Engineer: A tryptophan sits on one of the helices of the site we want to cover. It belongs to our target, a two-component system response regulator from Planctomycetota, and the binder is a 65-residue minibinder.

Target: MNSKKILIIDDEPDILWLTSLMLGKAGYEILTADSGRDVFEIIQNQKPDLLLIDLILPVIYGNWLCKQIKSSEEFKHIPIILFTAYHDIMTAEKAKSLGADGFITKPFEAKELIAKIDNILSESAAL

Starting design: PTIRDLLKEFYEALKQAKTVEELKEARRRFVRKVKENGFELNEGEKENAIFLYDFFVSRVRELQQ

Structure prediction before any mutation:
């Protein structure tokens, strides 16, 4: 009955809006943040089922944020997908070393994003 | 303007763009105008916006070849 909650963290307002639109149409409940500053408070209060984190954020880089979340006993169970610029293979390797559960290059088609999220949430539910 | 006008403007801008930056500007302008006008999209309008977003992606990939 309850839809899964996805927190999208990206500082581009149009990306937040468009990604929310496509994921909402896919049946997900969407939370947004335009920086990493309040992310732990949002996670604590809203309890998202998956995090979608842009690697380039103001103030706090997304790779650092991913590492902090995965180091937390309370939050490390939440799957994280990292966004990265197209063709950034070294960032993908670094993202995996930070414990990220998935990786998507920008730009991404709506169906590519939805499929990645579906697969990761399906794997998490099996555990 | 109507949401139909904005969708048409977005499509035409995506067709005419010659650089990735022009494509991104078209995307930003569309979303900004939707928000500025306070439009609430119905399901069909949402589908059109998502289709145009995917067209944006295809144009970026085309220009990067």
């Amino acid at each position: 009955m309850n839809s899964k909650k996805i927190l999208i963290i990206d500082d581009e307002p149009d990306i937040l809006w468009l990604t929310s639109l496509m994921l909402g149409k896919a049946g997900y409940e969407i939370l947004t943040a335009d920086s990493g500053r309040d992310v732990f408070e949002i996670i604590q209060n809203q309890k998202p089922d998956l995090l979608l984190i842009d690697l380039i954020l103001p103030v706090i880089y997304g790779n650092w944020l991913c590492k902090q979340i995965k180091s937390s006993e309370e939050f490390k169970h939440i799957p994280i997908i990292l966004f990265t610029a197209y063709h950034d293979i070294m960032t993908a390797e670094k993202a995996k070393s930070l414990g990220a559960d998935g990786f998507i290059t920008k730009p991404f088609e709506a169906k590519e994003l939805i499929a990645k999220i579906d697969n990761i949430l399906s794997e998490s539910a099996a555990l | 303007p109507t949401i139909r006008d904005l969708l048409k403007e977005f499509y035409e801008a995506l067709k005419q763009a010659k650089t990735v930056e022009e494509l991104k500007e078209a995307r930003r302008r569309f979303v900004r105008k939707v928000k500025e006008n306070g439009f609430e999209l119905n399901e069909g309008e949402k589908e059109n916006a998502i289709f145009l977003y995917d067209f944006f992606v295809s144009r970026v990939r085309e220009l990067q070849q």

How do the two fit together?

Analyst: All the structures and outcomes here are computed, and none is measured. That tryptophan is the target's Trp17, on a helical surface with Leu18, Leu21 and Met22, flanked by Asp14 and Lys25. Nearby, a target loop carries Pro107, Phe108 and Glu109. The binder's second helix lies mainly against Asp14, Trp17 and Leu18, while its third runs from Lys25 to the loop. Each variant is compared with the baseline, the best design up to that point.

Engineer: What does Val34Tyr do in the binder's second helix?

Analyst: It ranks far lower. Val34 rests against the target's Trp17, and with tyrosine there the binder has no reliable modelled placement, so there are no new contacts to inspect. My inference is that a compact side chain fits beside the tryptophan, whereas a second large ring crowds it.

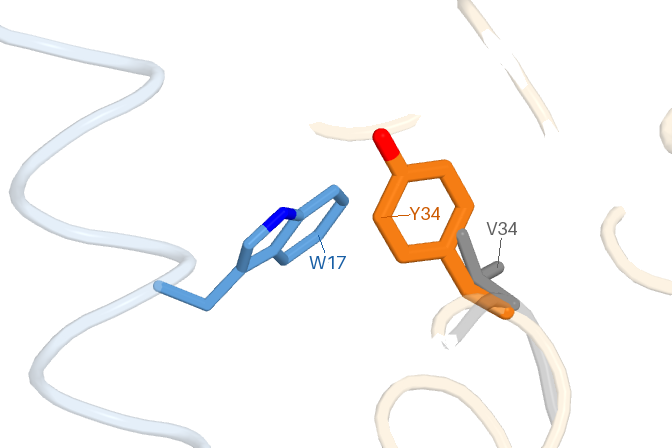
Val34Tyr beside the target's Trp17, with the old side chain in gray, the new one in orange and target residues in blue. Dashes in these pictures mark polar contacts in a single prediction; the text counts only contacts that most of the models share.

Engineer: And Arg27Tyr, earlier in that helix?

Analyst: Predicted binding is greatly reduced. The binder's Arg27 forms salt bridges with the target's Glu12 and Asp14, and it also lies against Ile15 and Leu18. The tyrosine version cannot be placed with confidence. A rigid, neutral ring probably cannot stand in for a flexible chain that offers both a greasy stem and a positive tip.

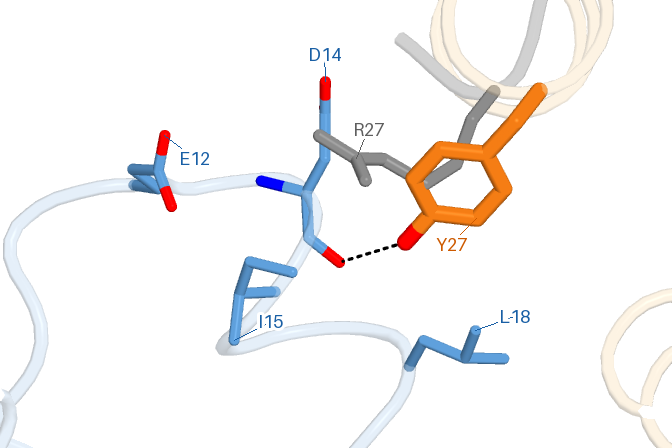
Arg27Tyr with the target's Glu12, Asp14, Ile15 and Leu18.

Engineer: How does Arg28Glu fare next door?

Analyst: This variant ranks much lower than the baseline. The binder's Arg28 pairs with the target's Glu12, and after the charge reversal the predicted arrangement becomes uncertain. Putting an acid near Glu12 and Asp14 plausibly turns attraction into repulsion.

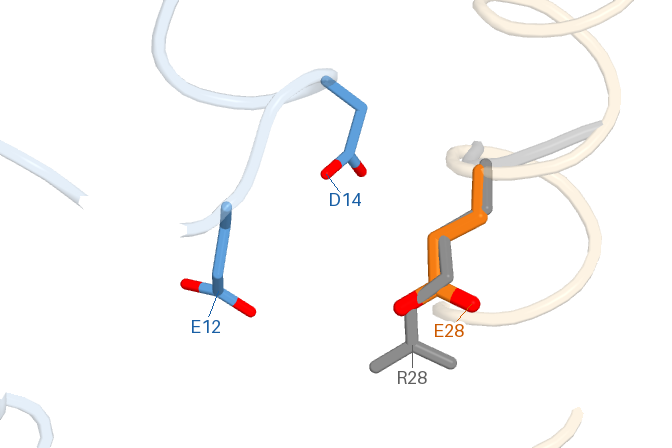
Arg28Glu near the target's Glu12 and Asp14.

Engineer: What about Val57Tyr in the third helix?

Analyst: There is a large drop in predicted binding. The binder's Val57 nestles against Pro107, Phe108 and Glu109 of the target loop, but with tyrosine no dependable complex emerges. The helix seems to approach that loop too closely to accommodate a bigger side chain.

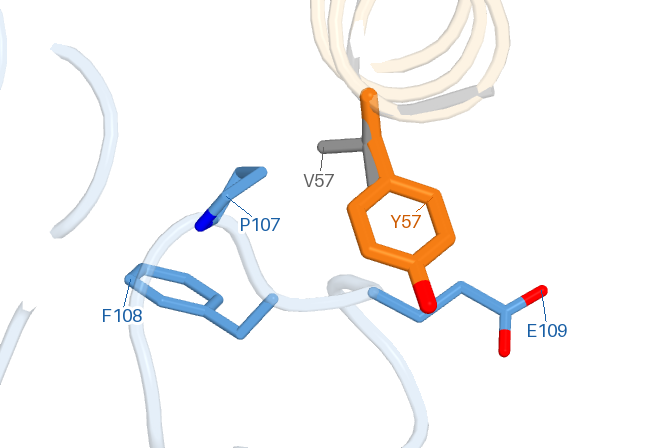
Val57Tyr at the target's Pro107, Phe108 and Glu109.

Engineer: Tyr53Phe removes just a hydroxyl group. What follows?

Analyst: It ranks lower. The binder's Tyr53 touches the target's Leu18, Met22 and Phe108, and hydrogen-bonds to the Phe108 backbone. Phenylalanine keeps Leu18 and Met22 but loses Phe108 altogether. Elsewhere, the binder's Phe30 gains contact with Trp17 and its Arg28 lets go of Glu12. One reading is that a ring this bulky is a poor fit here without a polar tip to engage the backbone.

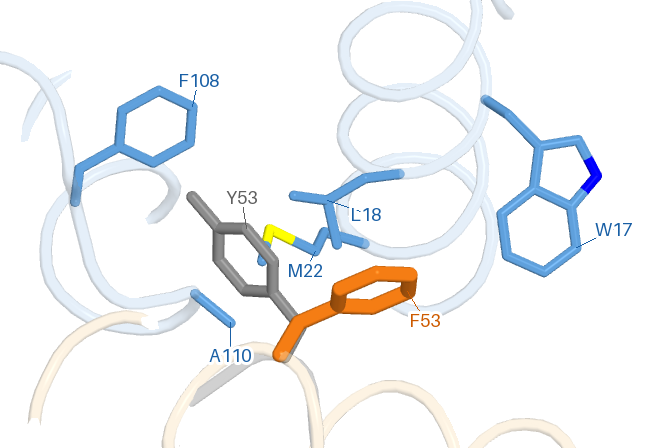
Tyr53Phe among the target's Trp17, Leu18, Met22, Phe108 and Ala110.

Engineer: How does Val31Arg compare with the baseline?

Analyst: Predicted binding is reduced. The binder's Val31 sits among the target's Asp14, Trp17 and Leu18. Arginine still reaches the first two, but it loses Leu18 and forms no salt bridge with Asp14. The binder's Phe30 picks up Trp17, while its Lys35 loses Trp17 and its Tyr53 loses contact with the Phe108 side chain. This spot appears to suit a short hydrophobic residue better than a long charged one.

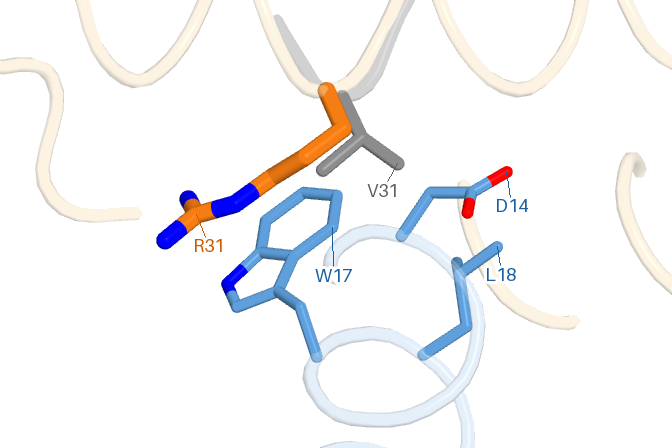
Val31Arg against the target's Asp14, Trp17 and Leu18.

Engineer: What happens with Phe30Trp/Val57Ile together?

Analyst: The pair ranks far lower. In the baseline, the binder's Phe30 only grazes the target's Trp17, and Val57 sits against the loop from Pro107 to Glu109. With both enlarged, the prediction settles on no trustworthy position. Crowding at 57 would agree with the tyrosine result, but neither replacement appears alone, so I cannot say which is responsible.

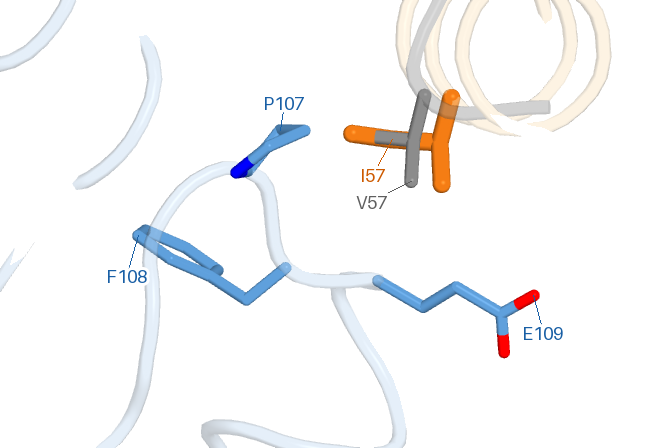
Val57Ile with the target's Pro107, Phe108 and Glu109.

Engineer: Arg27Lys keeps the positive charge. Where does it land?

Analyst: It ranks lower than the baseline. Lysine retains the salt bridge to the target's Asp14 and the contact with Leu18, but it gives up Glu12 and Ile15. The binder's Arg28 loses its bridge to Glu12 too. Taken with the tyrosine variant, this suggests that charge supplies part of what position 27 needs, and arginine's reach and broad guanidinium group supply more.

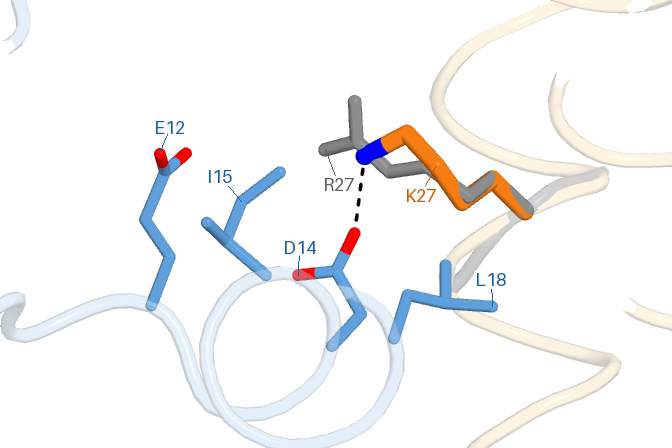
Arg27Lys with the target's Glu12, Asp14, Ile15 and Leu18.

Engineer: What does Lys33Glu do in the second helix?

Analyst: Predicted binding is improved, and this variant becomes the baseline. Neither lysine nor glutamate at binder position 33 makes a lasting contact with the target, so the contacts do not explain the gain. An acid might steady a helix rich in arginine and lysine, but that is conjecture.

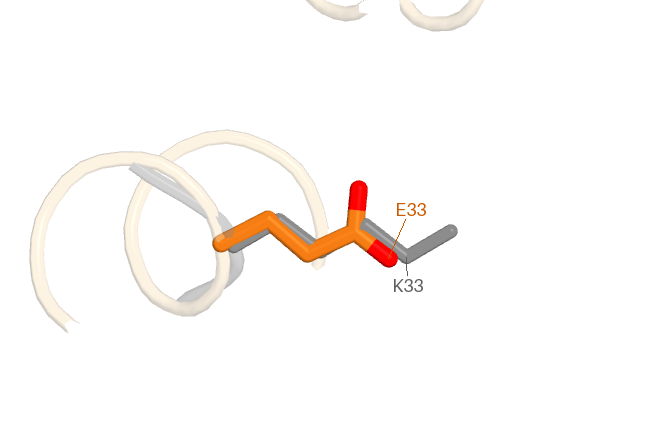
Lys33Glu, with no target residue close enough to be drawn.

Engineer: And Tyr53Ser on that baseline?

Analyst: It ranks higher and is carried forward. Serine touches only the target's Leu18, giving up Met22, Phe108 and the backbone hydrogen bond. The binder's Arg27 also loses Glu12 and Ile15, and its Arg28 comes away from Asp14. Those losses do not account for a gain. Perhaps removing the ring lets the third helix settle more comfortably, whereas phenylalanine keeps the bulk without the bond. In any case, the tyrosine's hydrogen bond is dispensable in the prediction, and so is the bridge from Arg27 to Glu12.

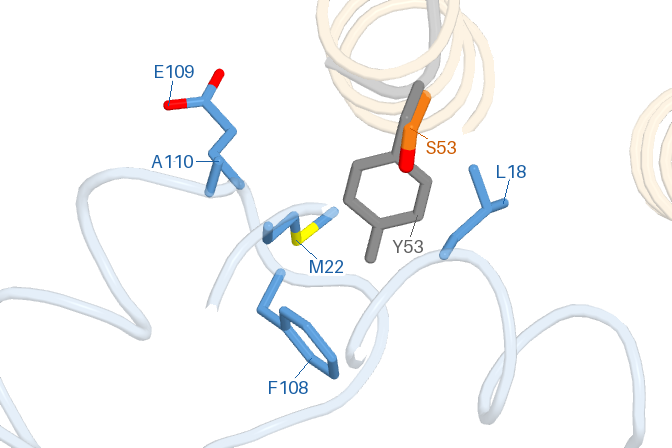
Tyr53Ser with the target's Leu18, Met22, Phe108, Glu109 and Ala110.

Engineer: How does Lys35Leu/Glu47Asp do, with a replacement in each contacting helix?

Analyst: Predicted binding is improved, so both join the baseline. Leucine at binder position 35 lies against the target's Trp17, as lysine does, but offers a wholly nonpolar surface. Aspartate at 47 keeps the salt bridge to the target's Lys25, though it lacks the additional side-chain packing that glutamate provides. Leucine may suit the indole ring better, or the shorter acid may pair more neatly. Since they arrive together, neither can take the credit.

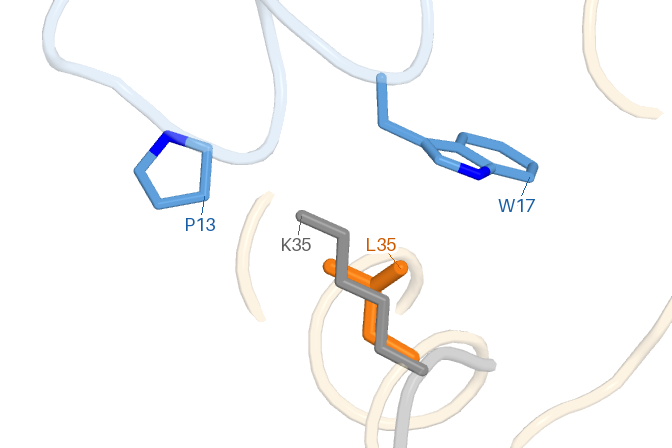
Lys35Leu near the target's Pro13 and Trp17.

Engineer: What is the result for Asp54Tyr?

Analyst: It ranks far lower. The binder's Asp54 lies against the target's Glu109 and hydrogen-bonds to the backbone of Ala110. Tyrosine keeps the Glu109 contact but loses that bond. Around it, the binder's Ser53 loses Leu18, Phe56 loses Pro107 and Val57 loses Phe108, although Arg61 gains a salt bridge to Glu109. The ring likely displaces the helix while removing a polar anchor.

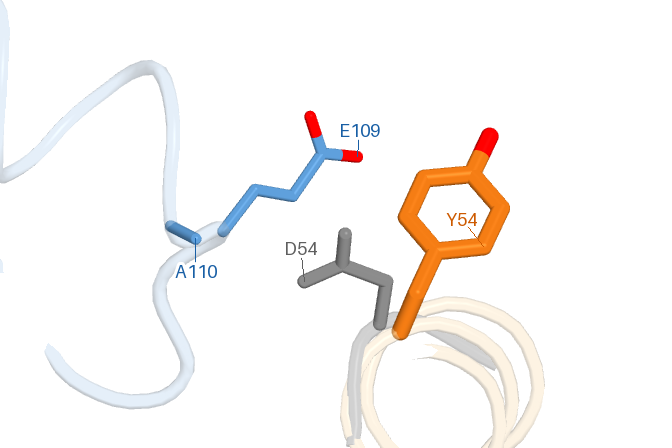
Asp54Tyr beside the target's Glu109 and Ala110.

Engineer: What about Lys46Arg, near the start of the third helix?

Analyst: Predicted binding is essentially unchanged, and the baseline keeps lysine. Either side chain rests on the target's Leu21, presumably through the hydrocarbon stem they both have. The binder's Glu43 loses its salt bridge to Lys25 at no evident cost.

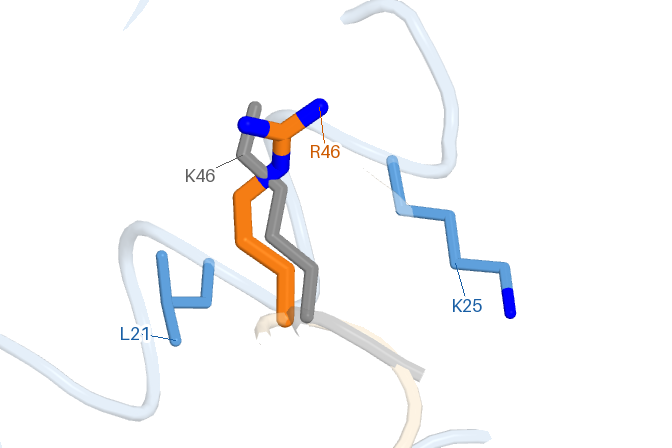
Lys46Arg with the target's Leu21 and Lys25.

Engineer: And Arg28Lys?

Analyst: It ranks about level, so arginine stays. In this baseline the binder's Arg28 merely brushes the target's Asp14, and lysine makes similarly faint contact with Glu12 and Asp14. Given the earlier glutamate variant, avoiding negative charge here seems to matter more than making a particular salt bridge.

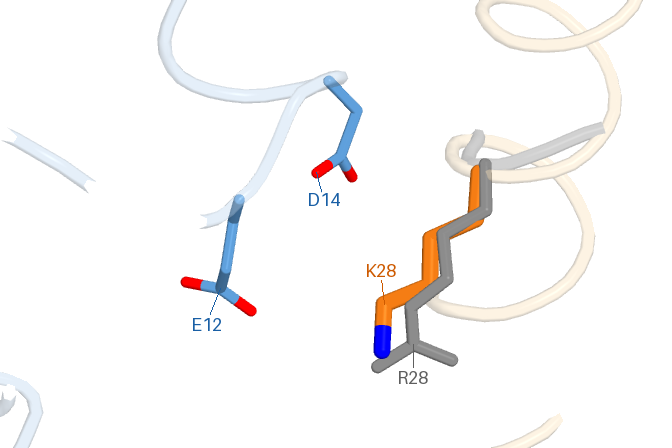
Arg28Lys near the target's Glu12 and Asp14.

Engineer: Glu43Arg reverses a charge. How does it come out?

Analyst: Predicted binding is about the same, and the replacement is not adopted. The binder's Glu43 forms a salt bridge with the target's Lys25, whereas arginine finds no stable partner. The bridge looks expendable, perhaps because the binder's Asp47 already pairs with that lysine.

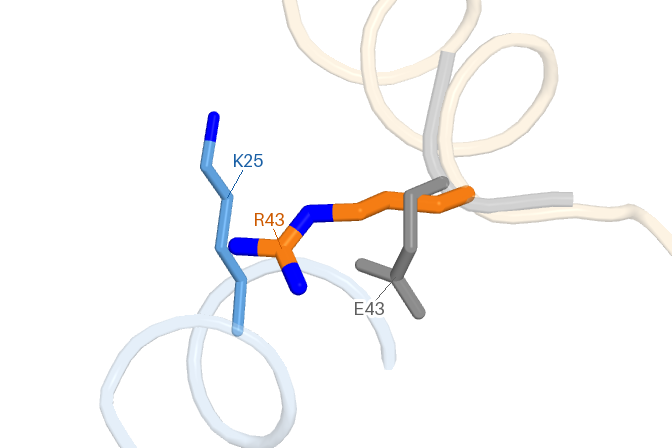
Glu43Arg near the target's Lys25.

Engineer: What does Asp54Glu do?

Analyst: This variant ranks lower. Glutamate preserves the hydrogen bond to the target's Ala110 backbone and the contact with Glu109, but it brings its negative charge close to that of Glu109. The binder's Val57 loses Glu109, while its Arg61 gains a bridge to it. With the tyrosine result, this suggests that aspartate is long enough to reach the backbone yet short enough to avoid crowding or repulsion.

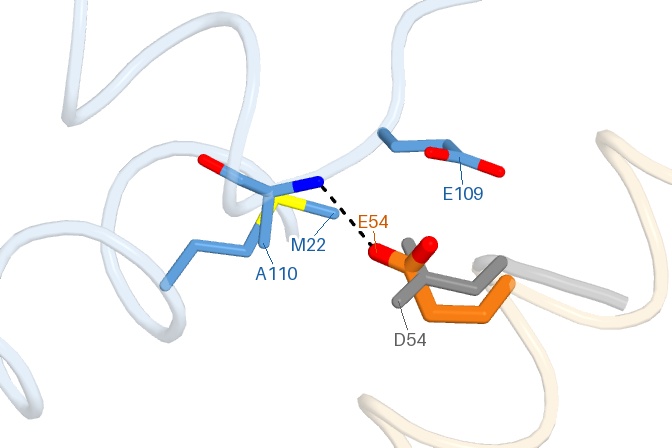
Asp54Glu with the target's Met22, Glu109 and Ala110.

Engineer: Which design comes out best overall?

Analyst: The one carrying Lys33Glu/Lys35Leu/Glu47Asp/Tyr53Ser. It ranks far higher than the start, and its interface is predicted with confidence.

Final design: PTIRDLLKEFYEALKQAKTVEELKEARRRFVREVLENGFELNEGEKDNAIFLSDFFVSRVRELQQ

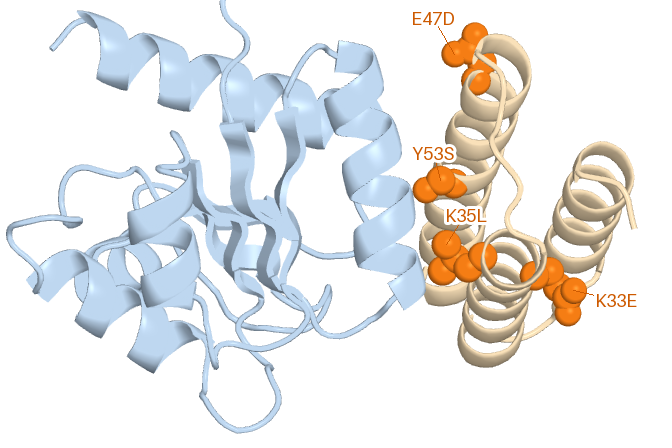
The final complex, with the target in pale blue, the binder in pale orange and the side chains that differ from the start as orange spheres.

Engineer: So what does this target want from a binder?

Analyst: The predictions favor compact hydrophobic side chains around the target's Trp17 and Leu18, especially the binder's Val31 and Val34. Leu35, Leu41 and Ala49 add to the cover of Trp17, and Ile50 spans the target's Leu21, Met22 and Lys25. Along the target loop, they favor a small serine at binder position 53, aspartate at 54 for the Ala110 backbone, and valine at 57, with Phe56 and Val60 against Pro107.

Among the charges, they favor arginine at binder position 27 facing the target's Asp14, and glutamate at 33 for reasons the contacts leave open. Asp47 pairs with the target's Lys25 and Arg61 with its Glu112, while binder positions 43 and 46 tolerate the replacements tried. The things to avoid are large rings at 27, 34, 54 and 57, a long charged chain at 31, phenylalanine at 53, an acid at 28, and a longer acid at 54 beside the target's Glu109.